The surface covered by the binder, an antibody Fv, was a patch of strands and loops on a CBS domain-containing protein from Actinomycetes, where valines, prolines and alanines lay among acidic side chains.

Target sequence: MRARDMAVGYESVTVDSPALDGARLLAEHRLPGLLVLDGGTPVAILPASQLVKVIVPGYVIEDPALAAVVDERHADRLCAALAGRTVGDCLPNPAVAPPVAAPDDTALEVAALMARERSPLVAVVDTDKAGPNLLGVITASQLLHRLLAVND

Starting binder: VH: QVQLQESGPGLVKPSETLSLTCTVSGGLSSNARWSWIRQPPGKGLEWIGYITVDGTTYYNPSLKSRVTISVDTAKNQFSLNLNSVTAADTAVYYCARKIIDLRPGGTLTFYFDVWGQGTPVTVSS VL: DIVMTQSPLSLPVTPGEPASMSCRSSQSLVNPRGKNYLDWYLQKPGQSPQLLIYLGSKRFSGVSDRFSGSGSGTNFTLKISRVEAEDVGVYYCMQNVWRLSTFGPGTKVDIK

Numbering runs sequentially along each chain; H: and L: mark the binder's heavy and light chains, and unprefixed residues are the target's. Initially, H:Arg33 and H:Tyr50 held Asp38, L:Arg99 paired with Asp16, and CDR-H3 and L:Trp98 covered largely nonpolar ground. All structures and outcomes were computed, not measured. Each step applied swaps to the template, the best design so far.

## Step 1

H:Thr52Leu and H:Leu102Val were introduced together. Of the two designs, the better predicted binder was the template, by far. H:Thr52 had rested on Gly39, and H:Leu102 on Thr41, Pro42 and Val100. The variant could not be placed reliably, leaving the loss unexplained.

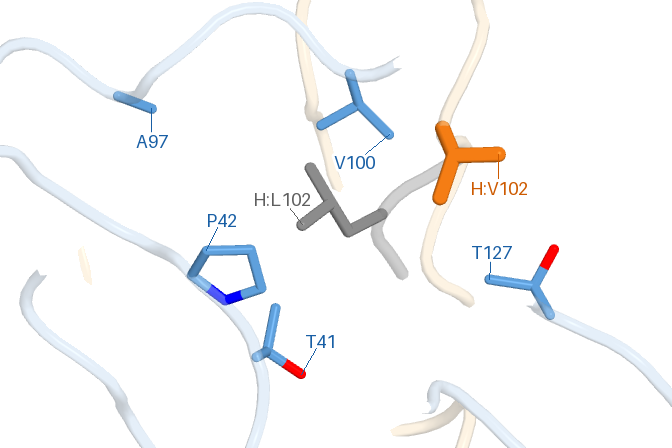
H:Leu102Val near Thr41, Pro42 and Val100, with the old side chain gray, the new one orange and target residues blue. These views use one predicted model apiece and draw its polar contacts as dashes; the text goes by what most predictions agree on, which may be fewer bonds.

## Step 2

H:Leu108Pro gave a predicted gain in affinity and entered the template. Leucine had touched Val43 and Ala97; proline lay against Ala97 and Val100. H:Phe110 took over Val43 and H:Thr107 hydrogen-bonded to Glu117, although L:Arg33 lost its salt bridge there. A compact residue probably let the loop settle more favorably.

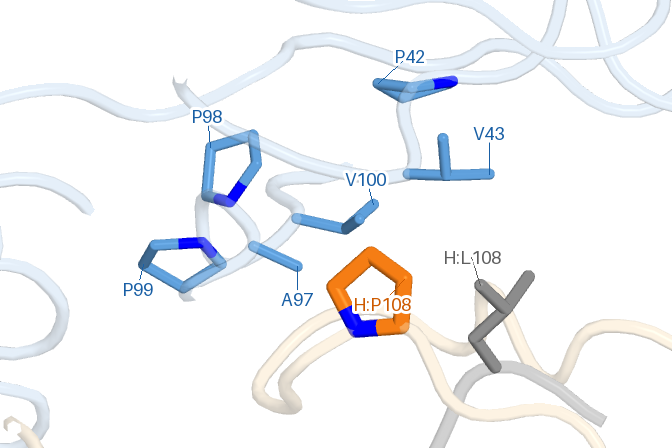
H:Leu108Pro beside Val43, Ala97 and Val100.

## Step 3

The form carrying H:Arg33Lys and H:Phe110Tyr was predicted to perform on a par with the template, and was not kept. Lysine preserved the salt bridge to Asp38. Tyrosine retained the Val43 contact and added a hydrogen bond to Asp38, without evident net benefit.

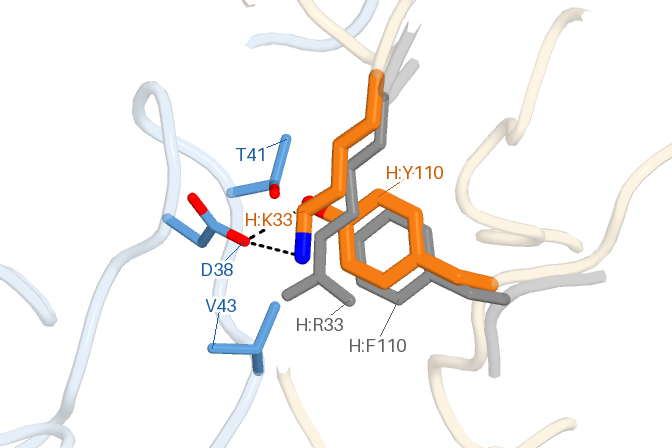
H:Arg33Lys and H:Phe110Tyr with Asp38, Thr41 and Val43.

## Step 4

For H:Pro108Gln, modelled binding showed a large loss relative to the template. Glutamine kept Ala97 and hydrogen-bonded to the Pro42 backbone, but left Val100, while L:Asn31 lost its bond to Ala95. A longer, polar side chain apparently suited this nonpolar patch poorly.

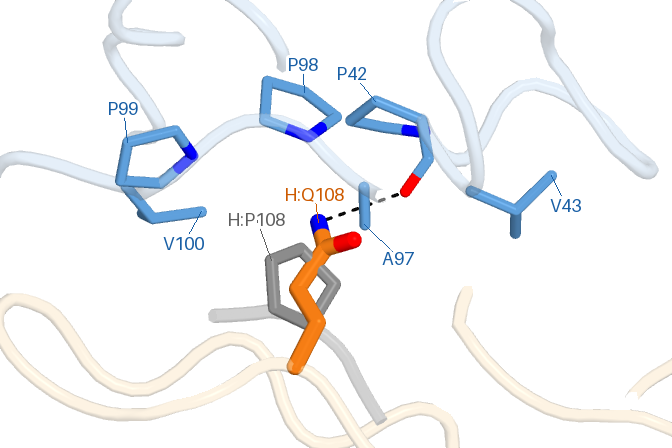
H:Pro108Gln among Pro42, Ala97 and Val100.

## Step 5

When H:Gly105Ala and L:Asn31His were put into the binder, predicted affinity fell sharply. The glycine had made a backbone hydrogen bond with Val100, while the asparagine had touched Pro94 and bonded to the Ala95 backbone. No dependable complex emerged, and neither swap could be singled out.

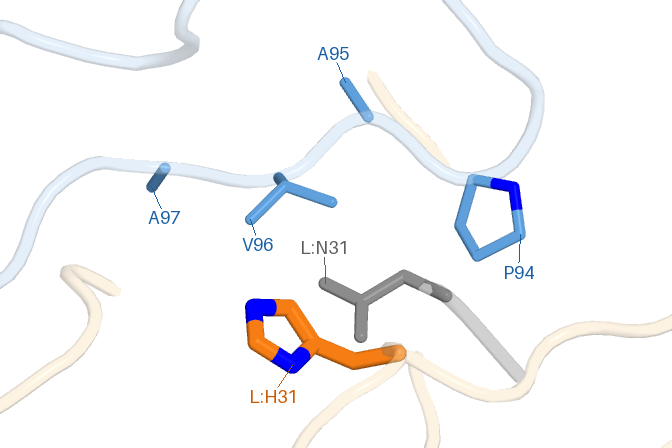
L:Asn31His near Pro94 and Ala95.

## Step 6

The calculations indicated that H:Ser30Trp with H:Gly105Phe strongly disfavored complex formation. Serine had only grazed the target, whereas tryptophan spread over Gly40, Thr41, Thr127, Gly131 and Pro132. Phenylalanine reached Leu113 and Arg116 but lacked glycine's backbone bond to Val100, and neighboring CDR-H3 contacts lapsed. The added packing may have unseated that loop.

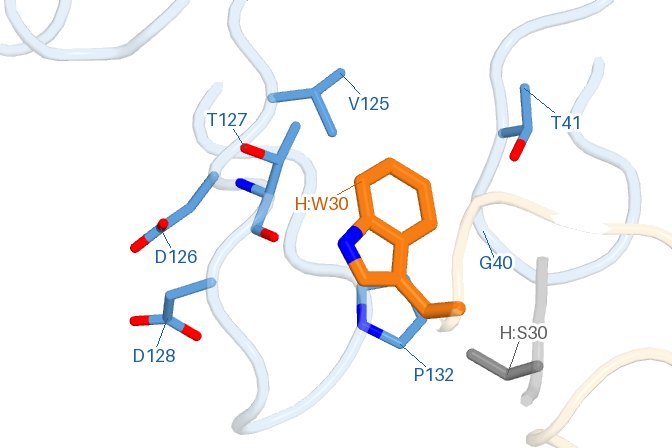
H:Ser30Trp with Gly40, Thr41, Thr127 and Pro132.

## Step 7

Between the template and a variant with L:Pro32Gly and L:Arg33Asn, the template was expected to bind better. Both original residues had leaned on Val96, and arginine had also touched Ser119 and bonded to the Arg118 backbone. Their smaller replacements scarcely reached the target, plausibly explaining the loss.

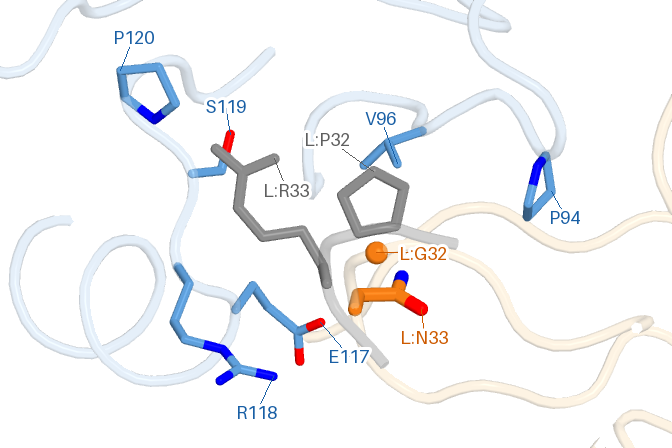
L:Pro32Gly and L:Arg33Asn near Val96, Glu117 and Arg118.

## Step 8

L:Arg33His produced a computed gain in affinity and was carried forward. Histidine kept Val96, exchanged packing on Ser119 for Arg118, and moved the hydrogen bond from the backbone of Arg118 to that of Glu117. A mostly neutral ring may have suited the neighborhood of Arg118 better than another positive charge.

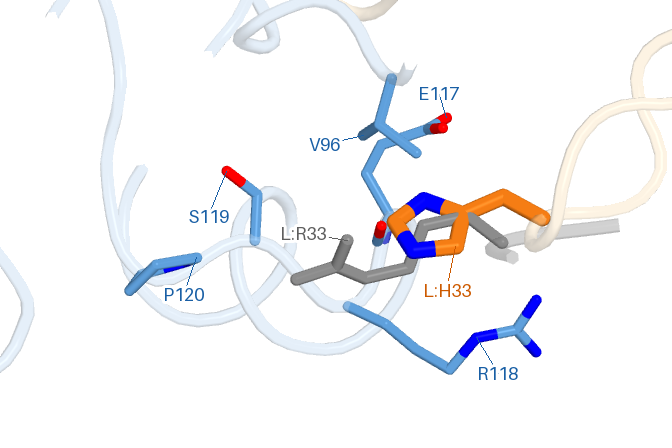
L:Arg33His beside Val96, Glu117 and Arg118.

## Step 9

The L:Pro32Gly form performed far worse than the template in the predictions. Proline's packing against Val96 dwindled to a glancing contact, and CDR-H3 lost contacts with Pro99, Ala101 and Glu117. The ring probably supplied both nonpolar surface and loop rigidity.

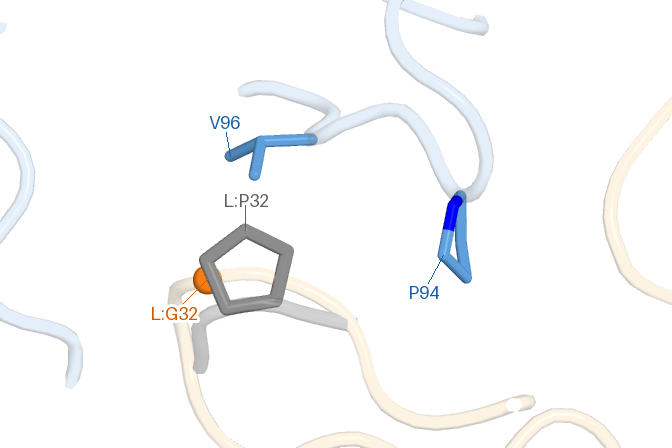
L:Pro32Gly with Pro94 and Val96.

## Step 10

Binding was next modelled for H:Gly106Arg, and the result was a large loss. Glycine had shared a backbone hydrogen bond with Val100; the variant had no trustworthy binding orientation. Repulsion from nearby Arg116 was a possible cause, though no contacts could confirm it.

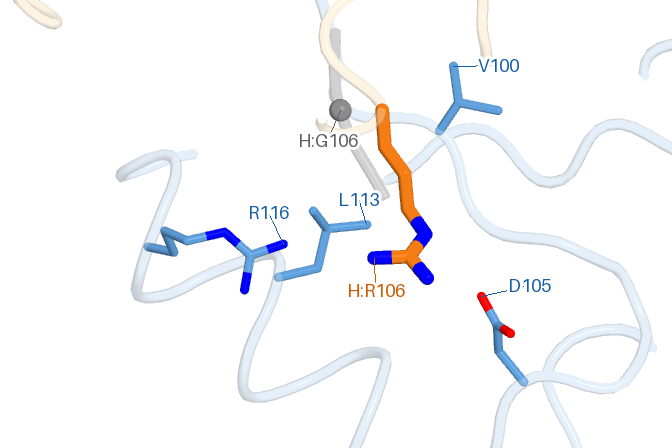
H:Gly106Arg, laid onto the template's pose, near Val100, Leu113 and Arg116.

## Step 11

With L:Asn31Tyr and L:His33Trp in the binder, expected affinity dropped steeply. The original residues had bonded to the backbones of Ala95 and Glu117, respectively. Larger rings may have crowded CDR-L1, but the complex was too uncertain to show this.

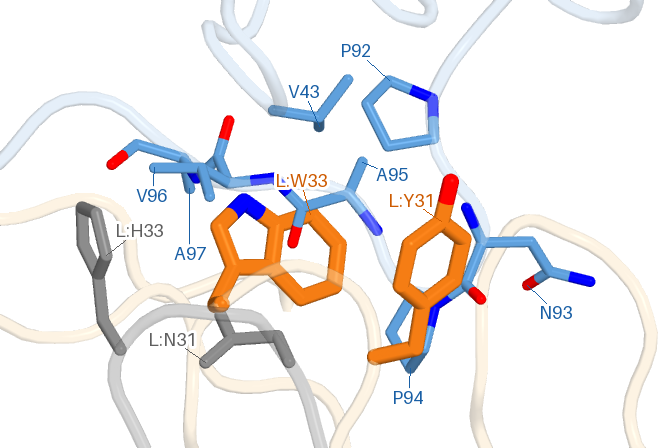
L:Asn31Tyr and L:His33Trp, laid onto the template's pose, near Pro94, Ala95 and Val96.

## Step 12

By calculation, L:Asn31Pro greatly disfavored complex formation. Proline still touched Pro94 but could not donate asparagine's hydrogen bond to Ala95. L:Pro32 also lost its packing against Val96, and L:His33 against Arg118, suggesting that the constrained backbone distorted the loop.

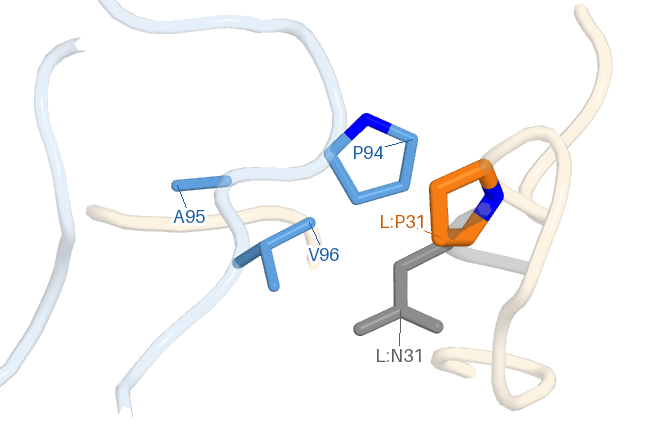
L:Asn31Pro beside Pro94, Ala95 and Val96.

## Step 13

L:Gln27Tyr was paired with L:Gly34Gln, and the better predicted binder remained the template. Both positions had been marginal to the interface. Tyrosine packed against and hydrogen-bonded to Asn93, while the new glutamine found no lasting partner. H:Thr107 lost Pro99 and Glu117, which perhaps outweighed the peripheral gain.

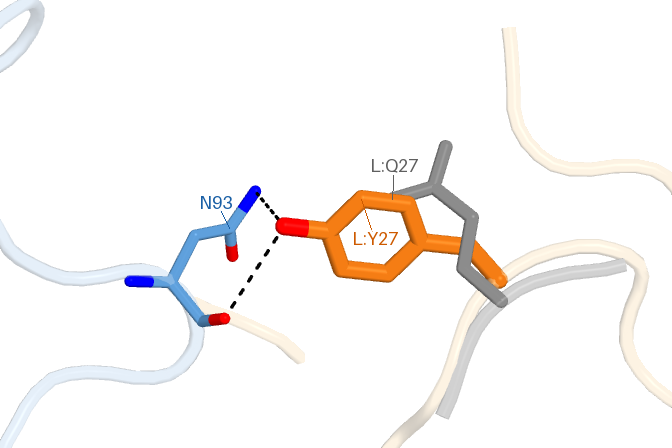
L:Gln27Tyr next to Asn93.

## Step 14

L:Asn31Asp with L:Val97Thr yielded a predicted gain in affinity, and both joined the template. Both positions kept Pro94. Aspartate lost the bond to Ala95, but threonine bonded to that residue backbone to backbone and replaced valine's packing on Asn93 with a hydrogen bond. L:His33 and L:Trp98 gained bonds to Arg118 and the Gly88 backbone, respectively. This wider polar network probably helped, though neither swap was tested alone.

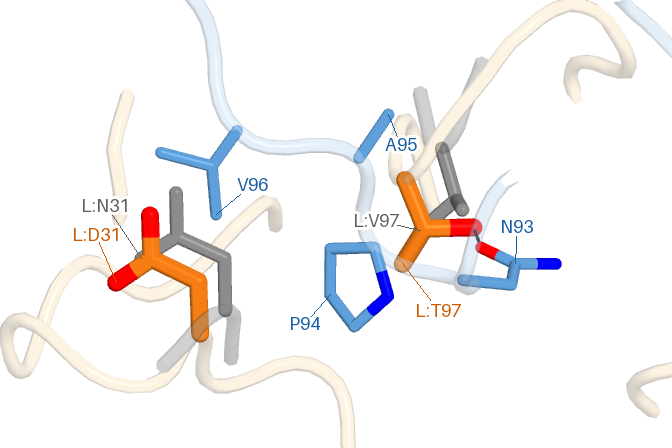
L:Asn31Asp and L:Val97Thr with Asn93, Pro94 and Ala95.

## Step 15

The form with H:Gly106Phe and H:Phe110Pro was computed to outperform the template, and replaced it. The new phenylalanine preserved glycine's backbone bond to Val100, while proline gave up the old phenylalanine's contact with Val43. With no contacts gained, the interface did not explain the improvement.

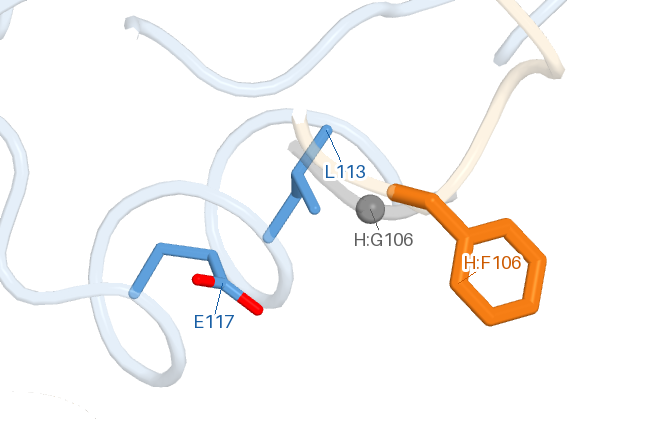
H:Gly106Phe near Leu113 and Glu117.

## Step 16

For H:Thr52Val with L:Leu29Met, modelled binding showed parity with the template, which was retained. Valine kept threonine's contact with Asp38 but not Gly39, and H:Tyr50 lost its hold on Asp38. Methionine, like leucine, merely brushed Pro94. These changes appeared tolerable together.

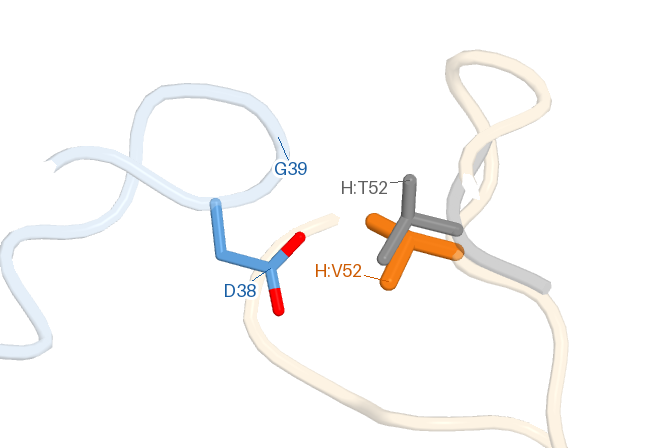
H:Thr52Val beside Asp38 and Gly39.

## Step 17

When H:Pro108Ala was introduced, predicted affinity held roughly level, and the template kept proline. Alanine exchanged contacts with Ala97 and Val100 for packing and a backbone hydrogen bond at Pro98. Small size and nonpolar character thus seemed to matter more than the ring itself.

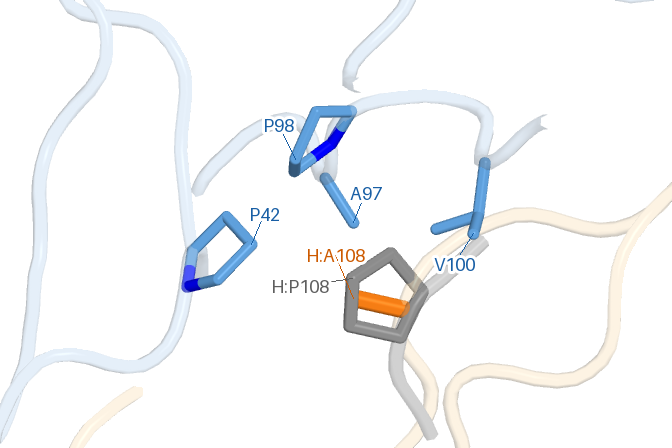
H:Pro108Ala among Ala97, Pro98 and Val100.

## The resulting design

The best design, from step 15, was predicted to bind far better than the starting Fv. It carried H:Gly106Phe, H:Leu108Pro, H:Phe110Pro, L:Asn31Asp, L:Arg33His and L:Val97Thr.

Final binder: VH: QVQLQESGPGLVKPSETLSLTCTVSGGLSSNARWSWIRQPPGKGLEWIGYITVDGTTYYNPSLKSRVTISVDTAKNQFSLNLNSVTAADTAVYYCARKIIDLRPGFTPTPYFDVWGQGTPVTVSS VL: DIVMTQSPLSLPVTPGEPASMSCRSSQSLVDPHGKNYLDWYLQKPGQSPQLLIYLGSKRFSGVSDRFSGSGSGTNFTLKISRVEAEDVGVYYCMQNTWRLSTFGPGTKVDIK

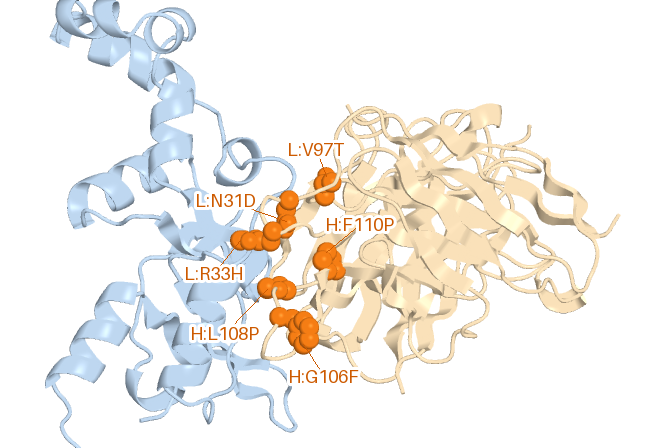
The final complex, with the target pale blue, the binder pale orange and side chains that differ from the start as orange spheres.

The predictions favored a binder that followed the target from Asn93 to Val100 with close packing and backbone hydrogen bonds. In CDR-H3, this meant backbone bonds from H:Gly105 and H:Phe106 to Val100, and a compact nonpolar residue, proline or alanine, at H:108. In the light chain, it meant L:Pro32 against Val96, L:His33 beside Glu117 and Arg118, and the polar pair L:Asp31 and L:Thr97 around Pro94. Flanking these, a positive residue at H:33 paired with Asp38, while L:Trp98 covered nonpolar surface and L:Arg99 met Asp16, although the last two were never varied.

The predictions disfavored glutamine at H:108, arginine at H:106, proline at L:31 and glycine at L:32. Replacing H:Gly105 or placing aromatic rings at L:31 also fared badly, though these were tested only in paired swaps. Extra aromatic contacts at the rim did not rescue variants that lost contacts in CDR-H3.